# Substitutions in a nanobody against an ATP-binding protein

The target is an ATP-binding protein: MKPLTLELLVVPKAVPEVRRAVREHLGGPCPEVQLCVSELLANVINHLGEGTPVTVRLTRTDGGRTRLEVSDPDAYSWLIQRRPGPDDETGRGLLLLDAVALDWGVEQGPGGKTVWCECAL

The starting nanobody, numbered sequentially along its chain: QLQLVESGGGLVQPGGSLRLSCEASGFTSDDDETYWYRQAPGKQRELVAFILDNDITWYADSVKGRFTISRDNAKNTVYLQMNSLRPEDTAIYYCAKFPYHDRHYTDYWGKGTPVTVSS

Predicted structure:
């Protein structure tokens, strides 16, 4: 798989467009990767606001995993919102990334940060 | 204002079928993602299925092949067709939406519809 790089100003309407571009690049249905696109871009919109410049990268790891990266210019903060259910006892919520990704994390560098996830496909 | 309402739950025997509905009102057309969760007594809530804006669907391994998620945009309704039901599918089923908000975060959940699978 060739690397894919997209640069955009993130808005809600861009999210399905990025999902479509990722699906086309991977050549078929990829619901786990597409959910990761939505979650990583939603975190940017919900925390930094609409119009934030982002870079989306899609690569294949040496282990054969699909790696999705979303980079933004905010080097100092990062937050993935919990997806809590009506069950108050769990308080911690369910991260959608934990349901669909094999691994995920945050890397900080000059000029910003990258949130990444790895999926089997 | 913004509201999700589940219906279609009930008591059914093992091997039976139910169709759950999640009717959404007040949401904009930009919020096309819908998630089904379930929570069994004494257990943590778990993601069961979701549908994205291009009708891309996903299912947890425990329900794959038995459950089908679909959407009727004219009715603002998402369905969860549950076939070959098992006692372990007994739970309260919730639909959820997580719309995009400029610099804040709000989750929307239905009140839940109970499903009991027993002989």
């Amino acid at each position: 798989m060739k690397p894919l790089t997209l640069e955009l100003l993130v808005v809600p309407k861009a999210v399905p467009e990025v999902r479509r571009a990722v699906r086309e690049h991977l050549g078929g249905p990829c619901p786990e990767v597409q959910l990761c696109v939505s979650e990583l871009l939603a975190n940017v919109i919900n925390h930094l606001g609409e119009g934030t410049p982002v870079t989306v990268r899609l690569t294949r790891t040496d282990g054969g995993r699909t790696r999705l990266e979303v980079s933004d210019p905010d080097a100092y903060s990062w937050l993935i919102q919990r997806r809590p259910g009506p069950d108050d006892e769990t308080g911690r919520g369910l991260l959608l990334l934990d349901a669909v990704a094999l691994d995920w994390g945050v890397e900080q560098g000059p000029g910003g940060k990258t949130v990444w996830c790895e999926c089997a496909l | 204002q913004l509201q999700l309402v589940e219906s279609g739950g009930g008591l059914v025997q093992p091997g039976g079928s139910l169709r759950l509905s999640c009717e959404a009102s007040g949401f904009t057309s930009d919020d096309d993602e819908t998630y089904w969760y379930r929570q069994a007594p004494g257990k943590q809530r778990e993601l069961v299925a979701f549908i994205l804006d291009n009708d891309i669907t996903w299912y947890a391994d425990s329900v794959k092949g038995r459950f089908t998620i679909s959407r009727d945009n004219a009715k603002n309704t998402v369905y969860l067709q549950m076939n070959s039901l098992r006692p372990e599918d007994t739970a309260i089923y919730y639909c959820a939406k997580f719309p995009y908000h400029d610099r804040h975060y709000t989750d929307y959940w239905g009140k839940g519809t109970p499903v009991t699978v027993s002989s």

All structures here are predicted, and all changes in binding are computed from them rather than measured.

## 1. Tryptophan 58 to tyrosine

Placed in the starting binder, our first baseline, tryptophan 58 to tyrosine shifts predicted binding very unfavorably. Trp58, in the binder's CDR2 loop, lies against target Pro31, Glu32 and Val100 and hydrogen-bonds to that glutamate. The variant cannot be placed reliably on the target, which suggests that a smaller ring cannot do both jobs.

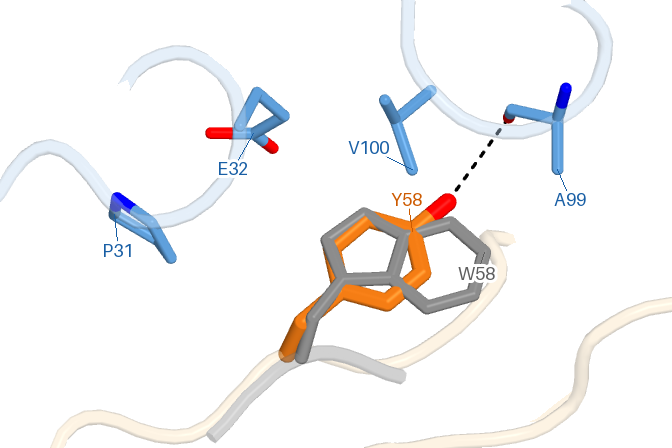
Tryptophan 58 to tyrosine, with the old side chain gray, the new one orange, and target Pro31, Glu32 and Val100 blue. Only one of the repeated predictions is pictured each time, with dashes for its possible hydrogen bonds; the text follows the consensus of the predictions, so the two can differ.

## 2. Phenylalanine 98 to tryptophan

With phenylalanine 98 to tryptophan on the binder, predicted affinity decreases relative to the baseline. Phe98, in CDR3, has no consistent partner here, whereas tryptophan reaches target Val15, Ala42 and Arg92. The binder also moves, so the added contacts may come at the expense of overall fit.

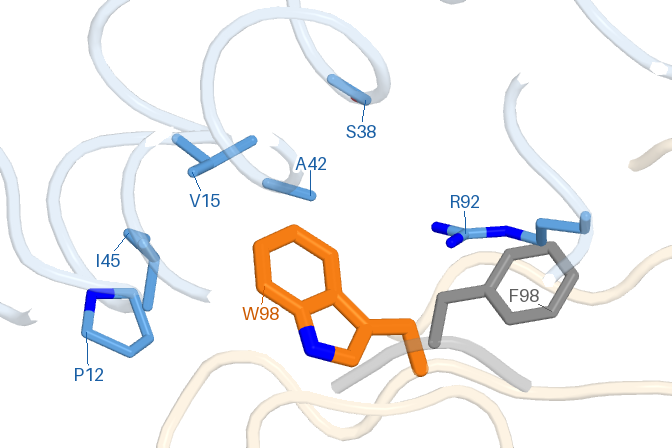
Phenylalanine 98 to tryptophan near target Val15, Ala42 and Arg92, with the old binder overlaid on the new pose.

## 3. Phenylalanine 98 to glutamate

Applied to the baseline, phenylalanine 98 to glutamate strongly disfavors modelled binding. The new carboxylate forms a salt bridge with target Arg92 but sits near target Glu39, as does binder Glu33 in the altered pose. Repulsion among these acids plausibly outweighs the bridge.

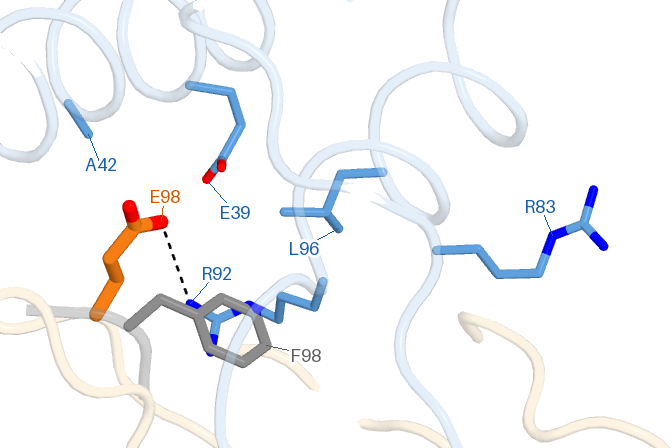
Phenylalanine 98 to glutamate, with target Glu39 and Arg92.

## 4. Asparagine 54 to aspartate

Following asparagine 54 to aspartate, predicted binding is enhanced. The neutral CDR2 amide has no lasting contact, while the similarly sized aspartate forms a salt bridge with Arg23 on a target helix. That charge pairing probably explains the gain, and binder Ile56 also picks up target Pro29. Asp54 joins the baseline.

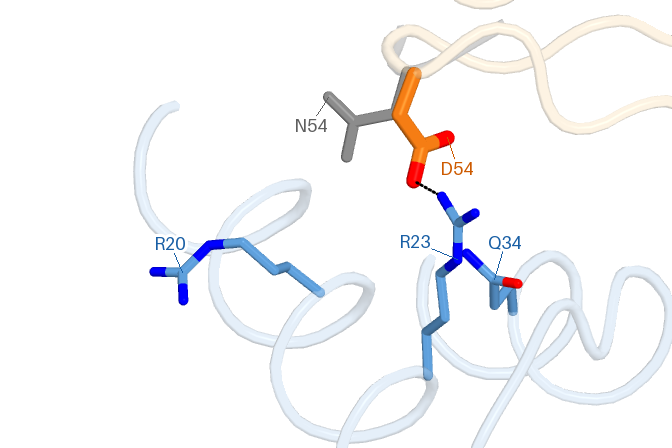
Asparagine 54 to aspartate, with target Arg20, Arg23 and Gln34.

## 5. Tyrosine 100 to leucine

On this prediction, tyrosine 100 to leucine would make binding weaker. In the baseline, this CDR3 ring covers a nonpolar patch of target Pro12, Val15, Ala42 and Ile45; leucine keeps only Pro12 and Ala42. Binder His101 and Asp102 also lose hydrogen bonds to target Asn46 and Glu50, so the ring may help position the loop.

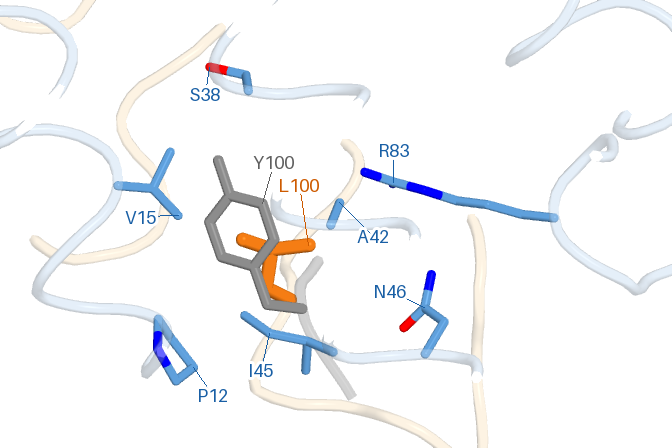
Tyrosine 100 to leucine, with target Pro12, Val15, Ala42 and Ile45.

## 6. Aspartate 53 to glutamate, tyrosine 100 to lysine

The aspartate 53 to glutamate and tyrosine 100 to lysine substitutions greatly reduce computed affinity. Either acid at CDR2 position 53 pairs with target Arg19. Lys100 gives up target Pro12 and Ile45, and the neighboring loop hydrogen bonds disappear again. A charge on a nonpolar patch is a likely cost, although the two effects are not separated.

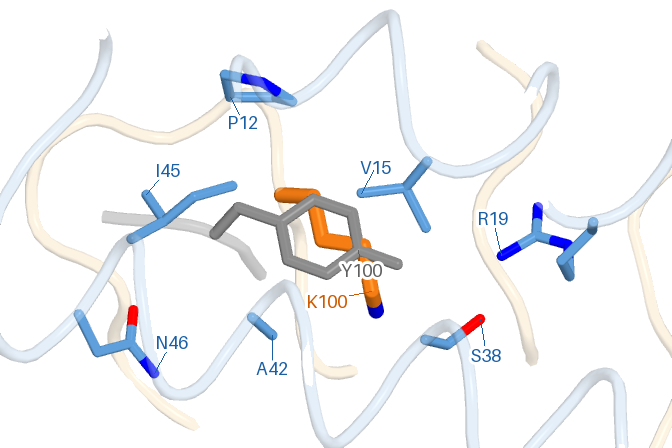
Tyrosine 100 to lysine, with target Pro12, Val15, Ala42 and Ile45.

## 7. Phenylalanine 98 to tyrosine, tyrosine 100 to histidine

Placed in the baseline, phenylalanine 98 to tyrosine and tyrosine 100 to histidine shift predicted binding very unfavorably. Phe98 by now rests on target Arg83 and Leu96, which tyrosine trades for Arg92. His100 retains only Val15 of the target's nonpolar patch, and the binder repositions. Both rings become more polar, and either could be responsible.

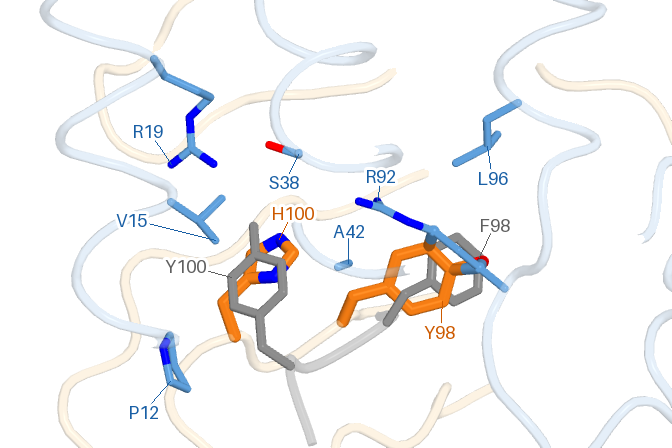
Phenylalanine 98 to tyrosine and tyrosine 100 to histidine near target Val15 and Arg92, with the old binder overlaid on the new pose.

## 8. Arginine 103 to glycine, histidine 104 to glycine

With arginine 103 to glycine and histidine 104 to glycine in CDR3, predicted affinity increases over the baseline. Arg103 lies against target Leu48 and Gly49 and hydrogen-bonds to the target backbone at Ile45 and Leu48, while His104 makes a backbone hydrogen bond with target Asn46. The glycines keep almost none of this.

Instead, binder Tyr105 settles onto target Ala42 and Ile45, and binder Tyr100 exchanges some packing for a hydrogen bond to target Glu50. Glycine's flexibility may let the loop seat these rings better. Both glycines are carried forward, their separate contributions unknown.

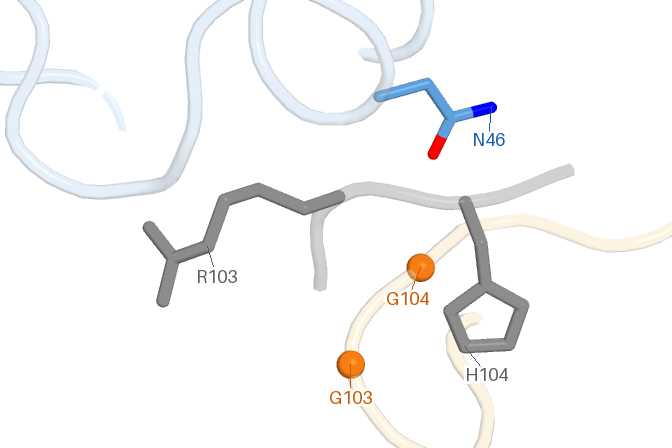
Arginine 103 and histidine 104 to glycine near target Asn46, with the old binder overlaid on the new pose.

## 9. Glutamate 33 to alanine

Applied to the baseline, glutamate 33 to alanine is roughly neutral for modelled binding. This CDR1 position loses a salt bridge to target Arg19 and a hydrogen bond to target Ser38. Those bonds may only just repay the cost of stripping water from the carboxylate. The baseline stays as it is.

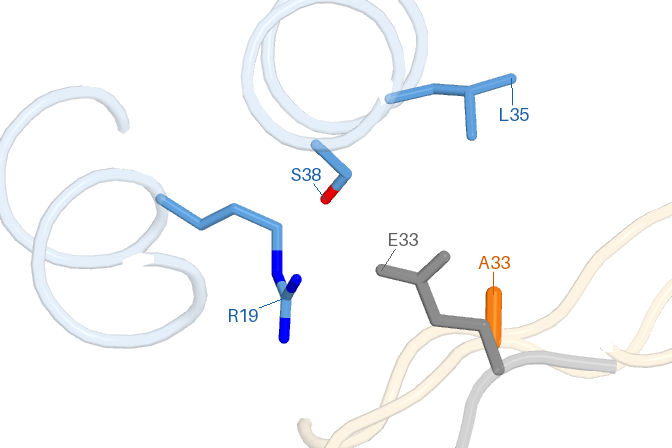
Glutamate 33 to alanine, with target Arg19, Leu35 and Ser38.

## 10. Phenylalanine 50 to methionine, aspartate 53 to glutamate

Following phenylalanine 50 to methionine and aspartate 53 to glutamate in CDR2, predicted binding is reduced. Phe50 spans target Pro31 and Leu35, but methionine holds only the latter. Glu53 keeps target Arg19 and adds Arg23 and Gln34, while binder Leu52 loses its contact with that glutamine. The new polar bonds apparently fail to offset lost packing, though neither substitution is isolated.

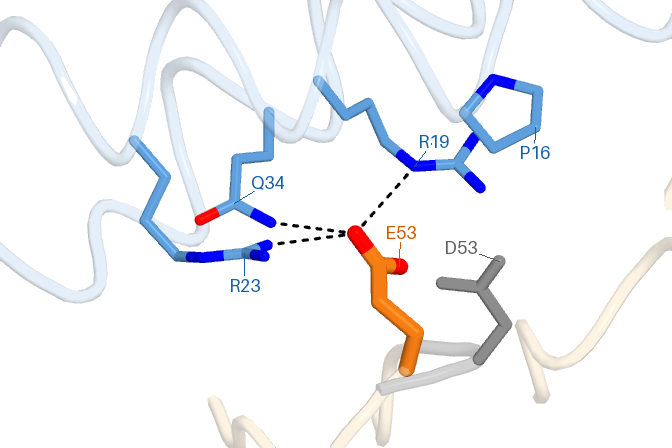
Aspartate 53 to glutamate, with target Arg19, Arg23 and Gln34.

## 11. Tyrosine 105 to isoleucine

On this prediction, tyrosine 105 to isoleucine would make binding much weaker. The CDR3 ring lies across Ala42, Ile45 and Asn46 on a target helix. Isoleucine preserves the backbone hydrogen bond to target Asn46 but no longer reaches Ile45, suggesting that this surface needs a broader side chain.

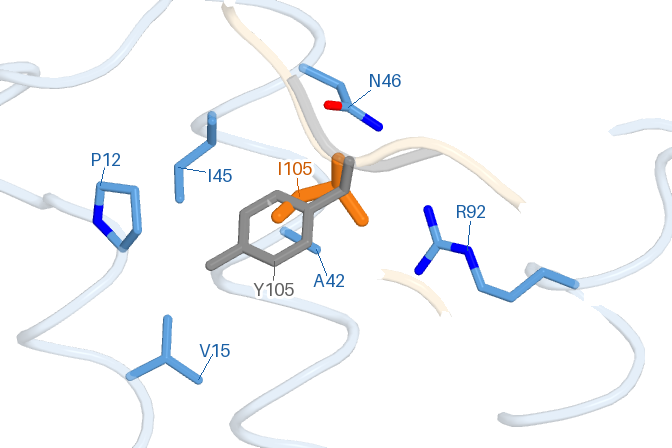
Tyrosine 105 to isoleucine, with target Ala42, Ile45 and Asn46.

## 12. Isoleucine 56 to aspartate, tyrosine 105 to methionine

The isoleucine 56 to aspartate and tyrosine 105 to methionine substitutions sharply reduce computed affinity. In CDR2, Ile56 nestles against target Arg23, Pro29 and Pro31; aspartate loses Pro31 but bonds to Arg23 and Gln34. Met105 keeps all of tyrosine's partners, so the contacts alone do not explain so large a drop.

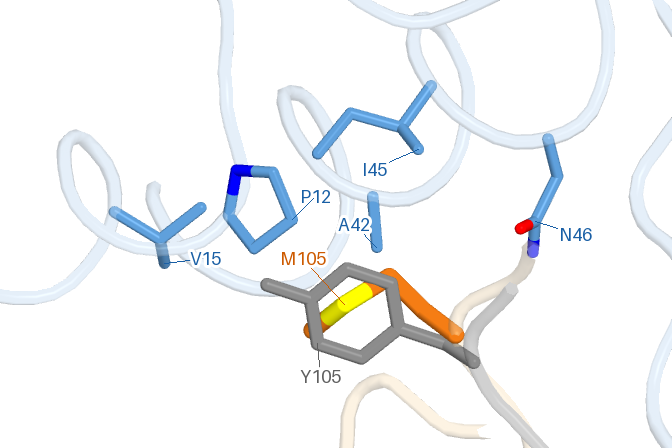
Tyrosine 105 to methionine, with target Ala42, Ile45 and Asn46.

## 13. Tyrosine 100 to phenylalanine, glycine 103 to proline

Placed in the baseline, tyrosine 100 to phenylalanine and glycine 103 to proline shift predicted binding very unfavorably. Phe100 lacks the hydrogen bond to target Glu50, the binder moves, and its Tyr105 loses both target Ile45 and the backbone bond to Asn46. Neither residue at 103 makes a stable contact, but proline's rigidity could reshape the loop.

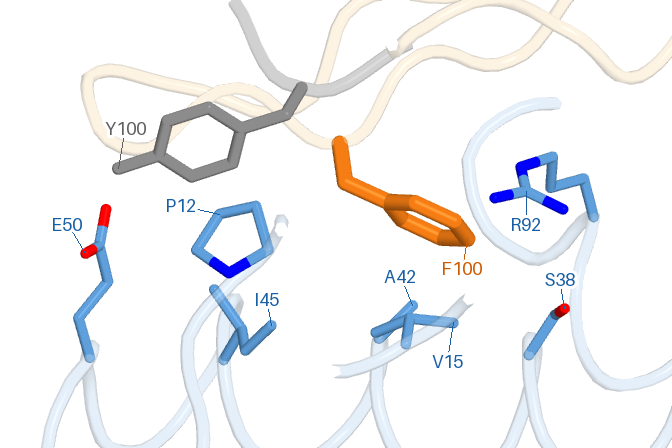
Tyrosine 100 to phenylalanine, with target Pro12, Val15, Ala42 and Glu50.

## 14. Leucine 52 to glutamine, tyrosine 105 to leucine

With leucine 52 to glutamine and tyrosine 105 to leucine on the binder, predicted affinity falls far below the baseline. Leu52 of CDR2 normally leans on target Gln34, and Tyr105 on the helix around target Ile45. No dependable pose emerges, so the new contacts are unknown. Losing the ring would fit variant 11, but glutamine may contribute too.

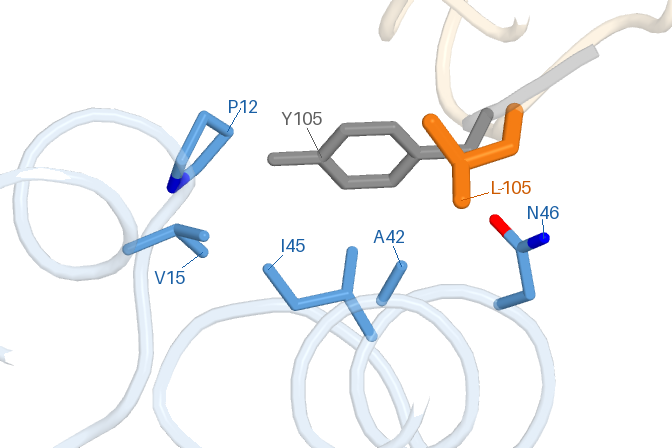
Tyrosine 105 to leucine, overlaid on the baseline pose beside target Ala42, Ile45 and Asn46.

## 15. Phenylalanine 98 to aspartate

Applied to the baseline, phenylalanine 98 to aspartate strongly disfavors modelled binding. The ring here contacts target Arg83 and Arg92, and aspartate keeps only Arg92. As the pose changes, binder Tyr100 loses target Pro12 and its hydrogen bond to Glu50, and binder Tyr105 leaves target Ala42. Every replacement tried at 98 comes with a displaced binder, so phenylalanine may help set the orientation.

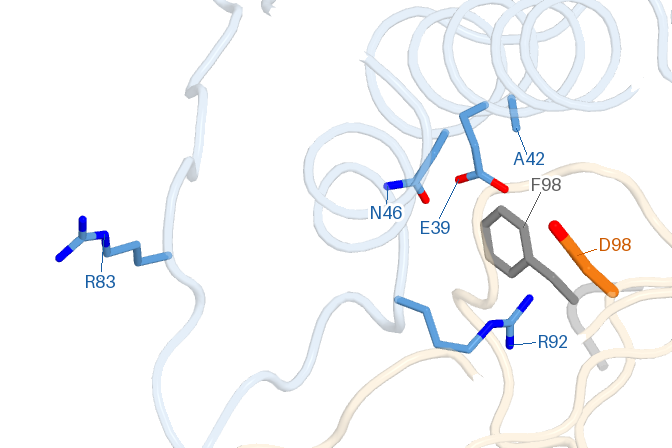
Phenylalanine 98 to aspartate, with target Glu39, Arg83 and Arg92.

## 16. Glutamate 33 to isoleucine

Following glutamate 33 to isoleucine, predicted binding is enhanced. Isoleucine gives up the bonds to target Arg19 and Ser38, only grazing them and Leu35, while binder Phe98 regains target Leu96. Such light contacts do not fully explain the gain. Since alanine is neutral, added nonpolar bulk seems a likelier cause than charge removal alone. Ile33 enters the baseline.

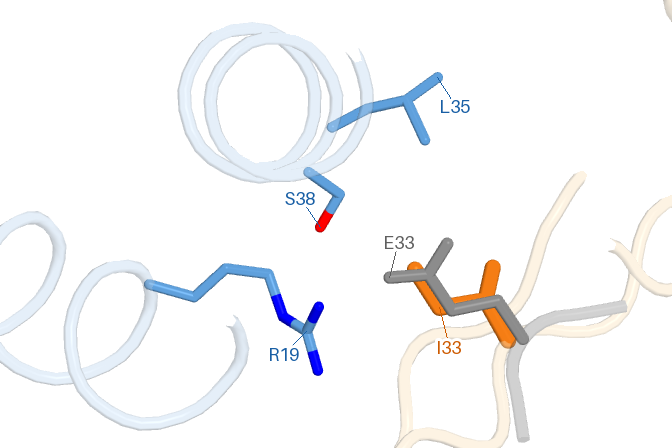
Glutamate 33 to isoleucine, with target Arg19, Leu35 and Ser38.

## 17. Leucine 52 to tyrosine, tryptophan 58 to aspartate

On this prediction, leucine 52 to tyrosine with tryptophan 58 to aspartate would make binding much weaker. The variant's position on the target is uncertain. Aspartate would remove the large ring and put a like charge near target Glu32, while tyrosine might crowd target Gln34.

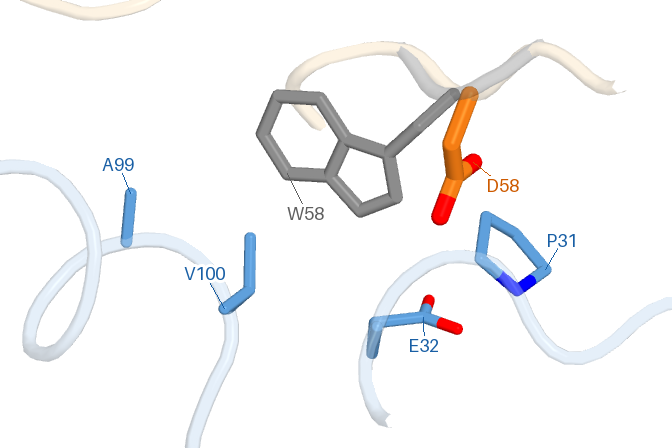
Tryptophan 58 to aspartate, overlaid on the baseline pose beside target Pro31, Glu32 and Val100.

## 18. Aspartate 53 to phenylalanine

The aspartate 53 to phenylalanine substitution greatly reduces computed affinity. The salt bridge to target Arg19 disappears, the ring finds no regular partner, and the binder shifts. Unlike the bridge from binder position 33, this charge pair appears to be an anchor.

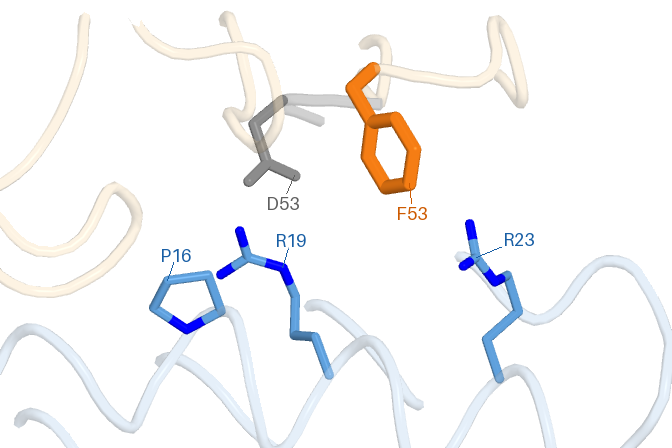
Aspartate 53 to phenylalanine, with target Pro16, Arg19 and Arg23.

## 19. Tyrosine 100 to phenylalanine

Placed alone in the baseline, tyrosine 100 to phenylalanine leaves predicted binding about where it was. The ring still covers target Pro12 and Ile45, and rests against target Glu50 instead of hydrogen-bonding to it, so the hydroxyl seems dispensable. This points to proline as the main liability in variant 13, although that baseline differs at position 33. Tyr100 is retained.

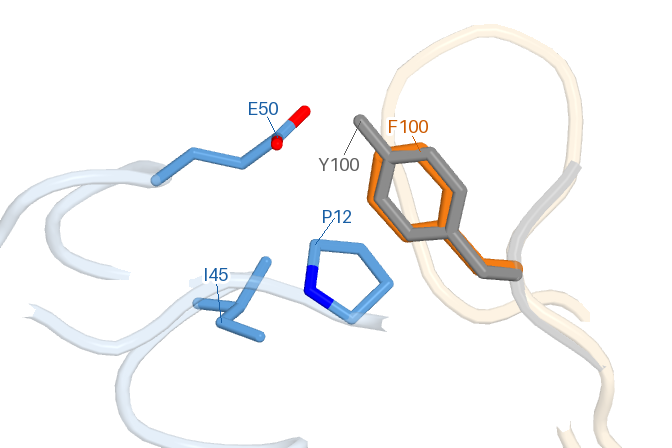
Tyrosine 100 to phenylalanine, with target Pro12, Ile45 and Glu50.

## What the target wants from a binder

The best design is variant 16, which carries Ile33, Asp54, Gly103 and Gly104 and is predicted to bind far better than the start, with a confidently modelled interface: QLQLVESGGGLVQPGGSLRLSCEASGFTSDDDITYWYRQAPGKQRELVAFILDDDITWYADSVKGRFTISRDNAKNTVYLQMNSLRPEDTAIYYCAKFPYHDGGYTDYWGKGTPVTVSS

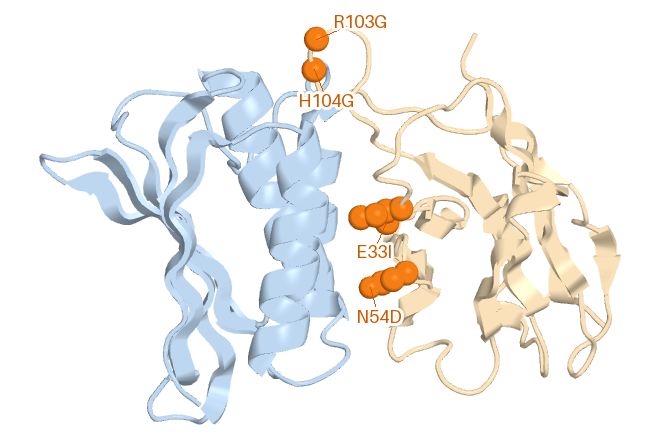
The final complex, with the target pale blue, the binder pale orange and side chains that differ from the start as orange spheres.

In CDR2, the predictions favor short acids at 53 and 54, facing target Arg19 and Arg23. Beside them they favor Phe50, Ile56 and especially Trp58 around target Pro31, with Leu52 on target Gln34, although the evidence for 50, 52 and 56 comes only from paired substitutions. In CDR1, isoleucine is preferred at 33, and binder Asp31 supplies another salt bridge to target Arg19. Binder Tyr35 and Leu47 cover target Leu96 but remain untested.

In CDR3, the predictions favor phenylalanine at 98, tyrosine or phenylalanine at 100 against target Pro12 and Ile45, and paired glycines leading into Tyr105 on target Ala42, Ile45 and Asn46. They argue against acids or a larger ring at 98, smaller side chains at 58, nonaromatic ones at 100 and 105, loss of the acid at 53, and probably proline at 103.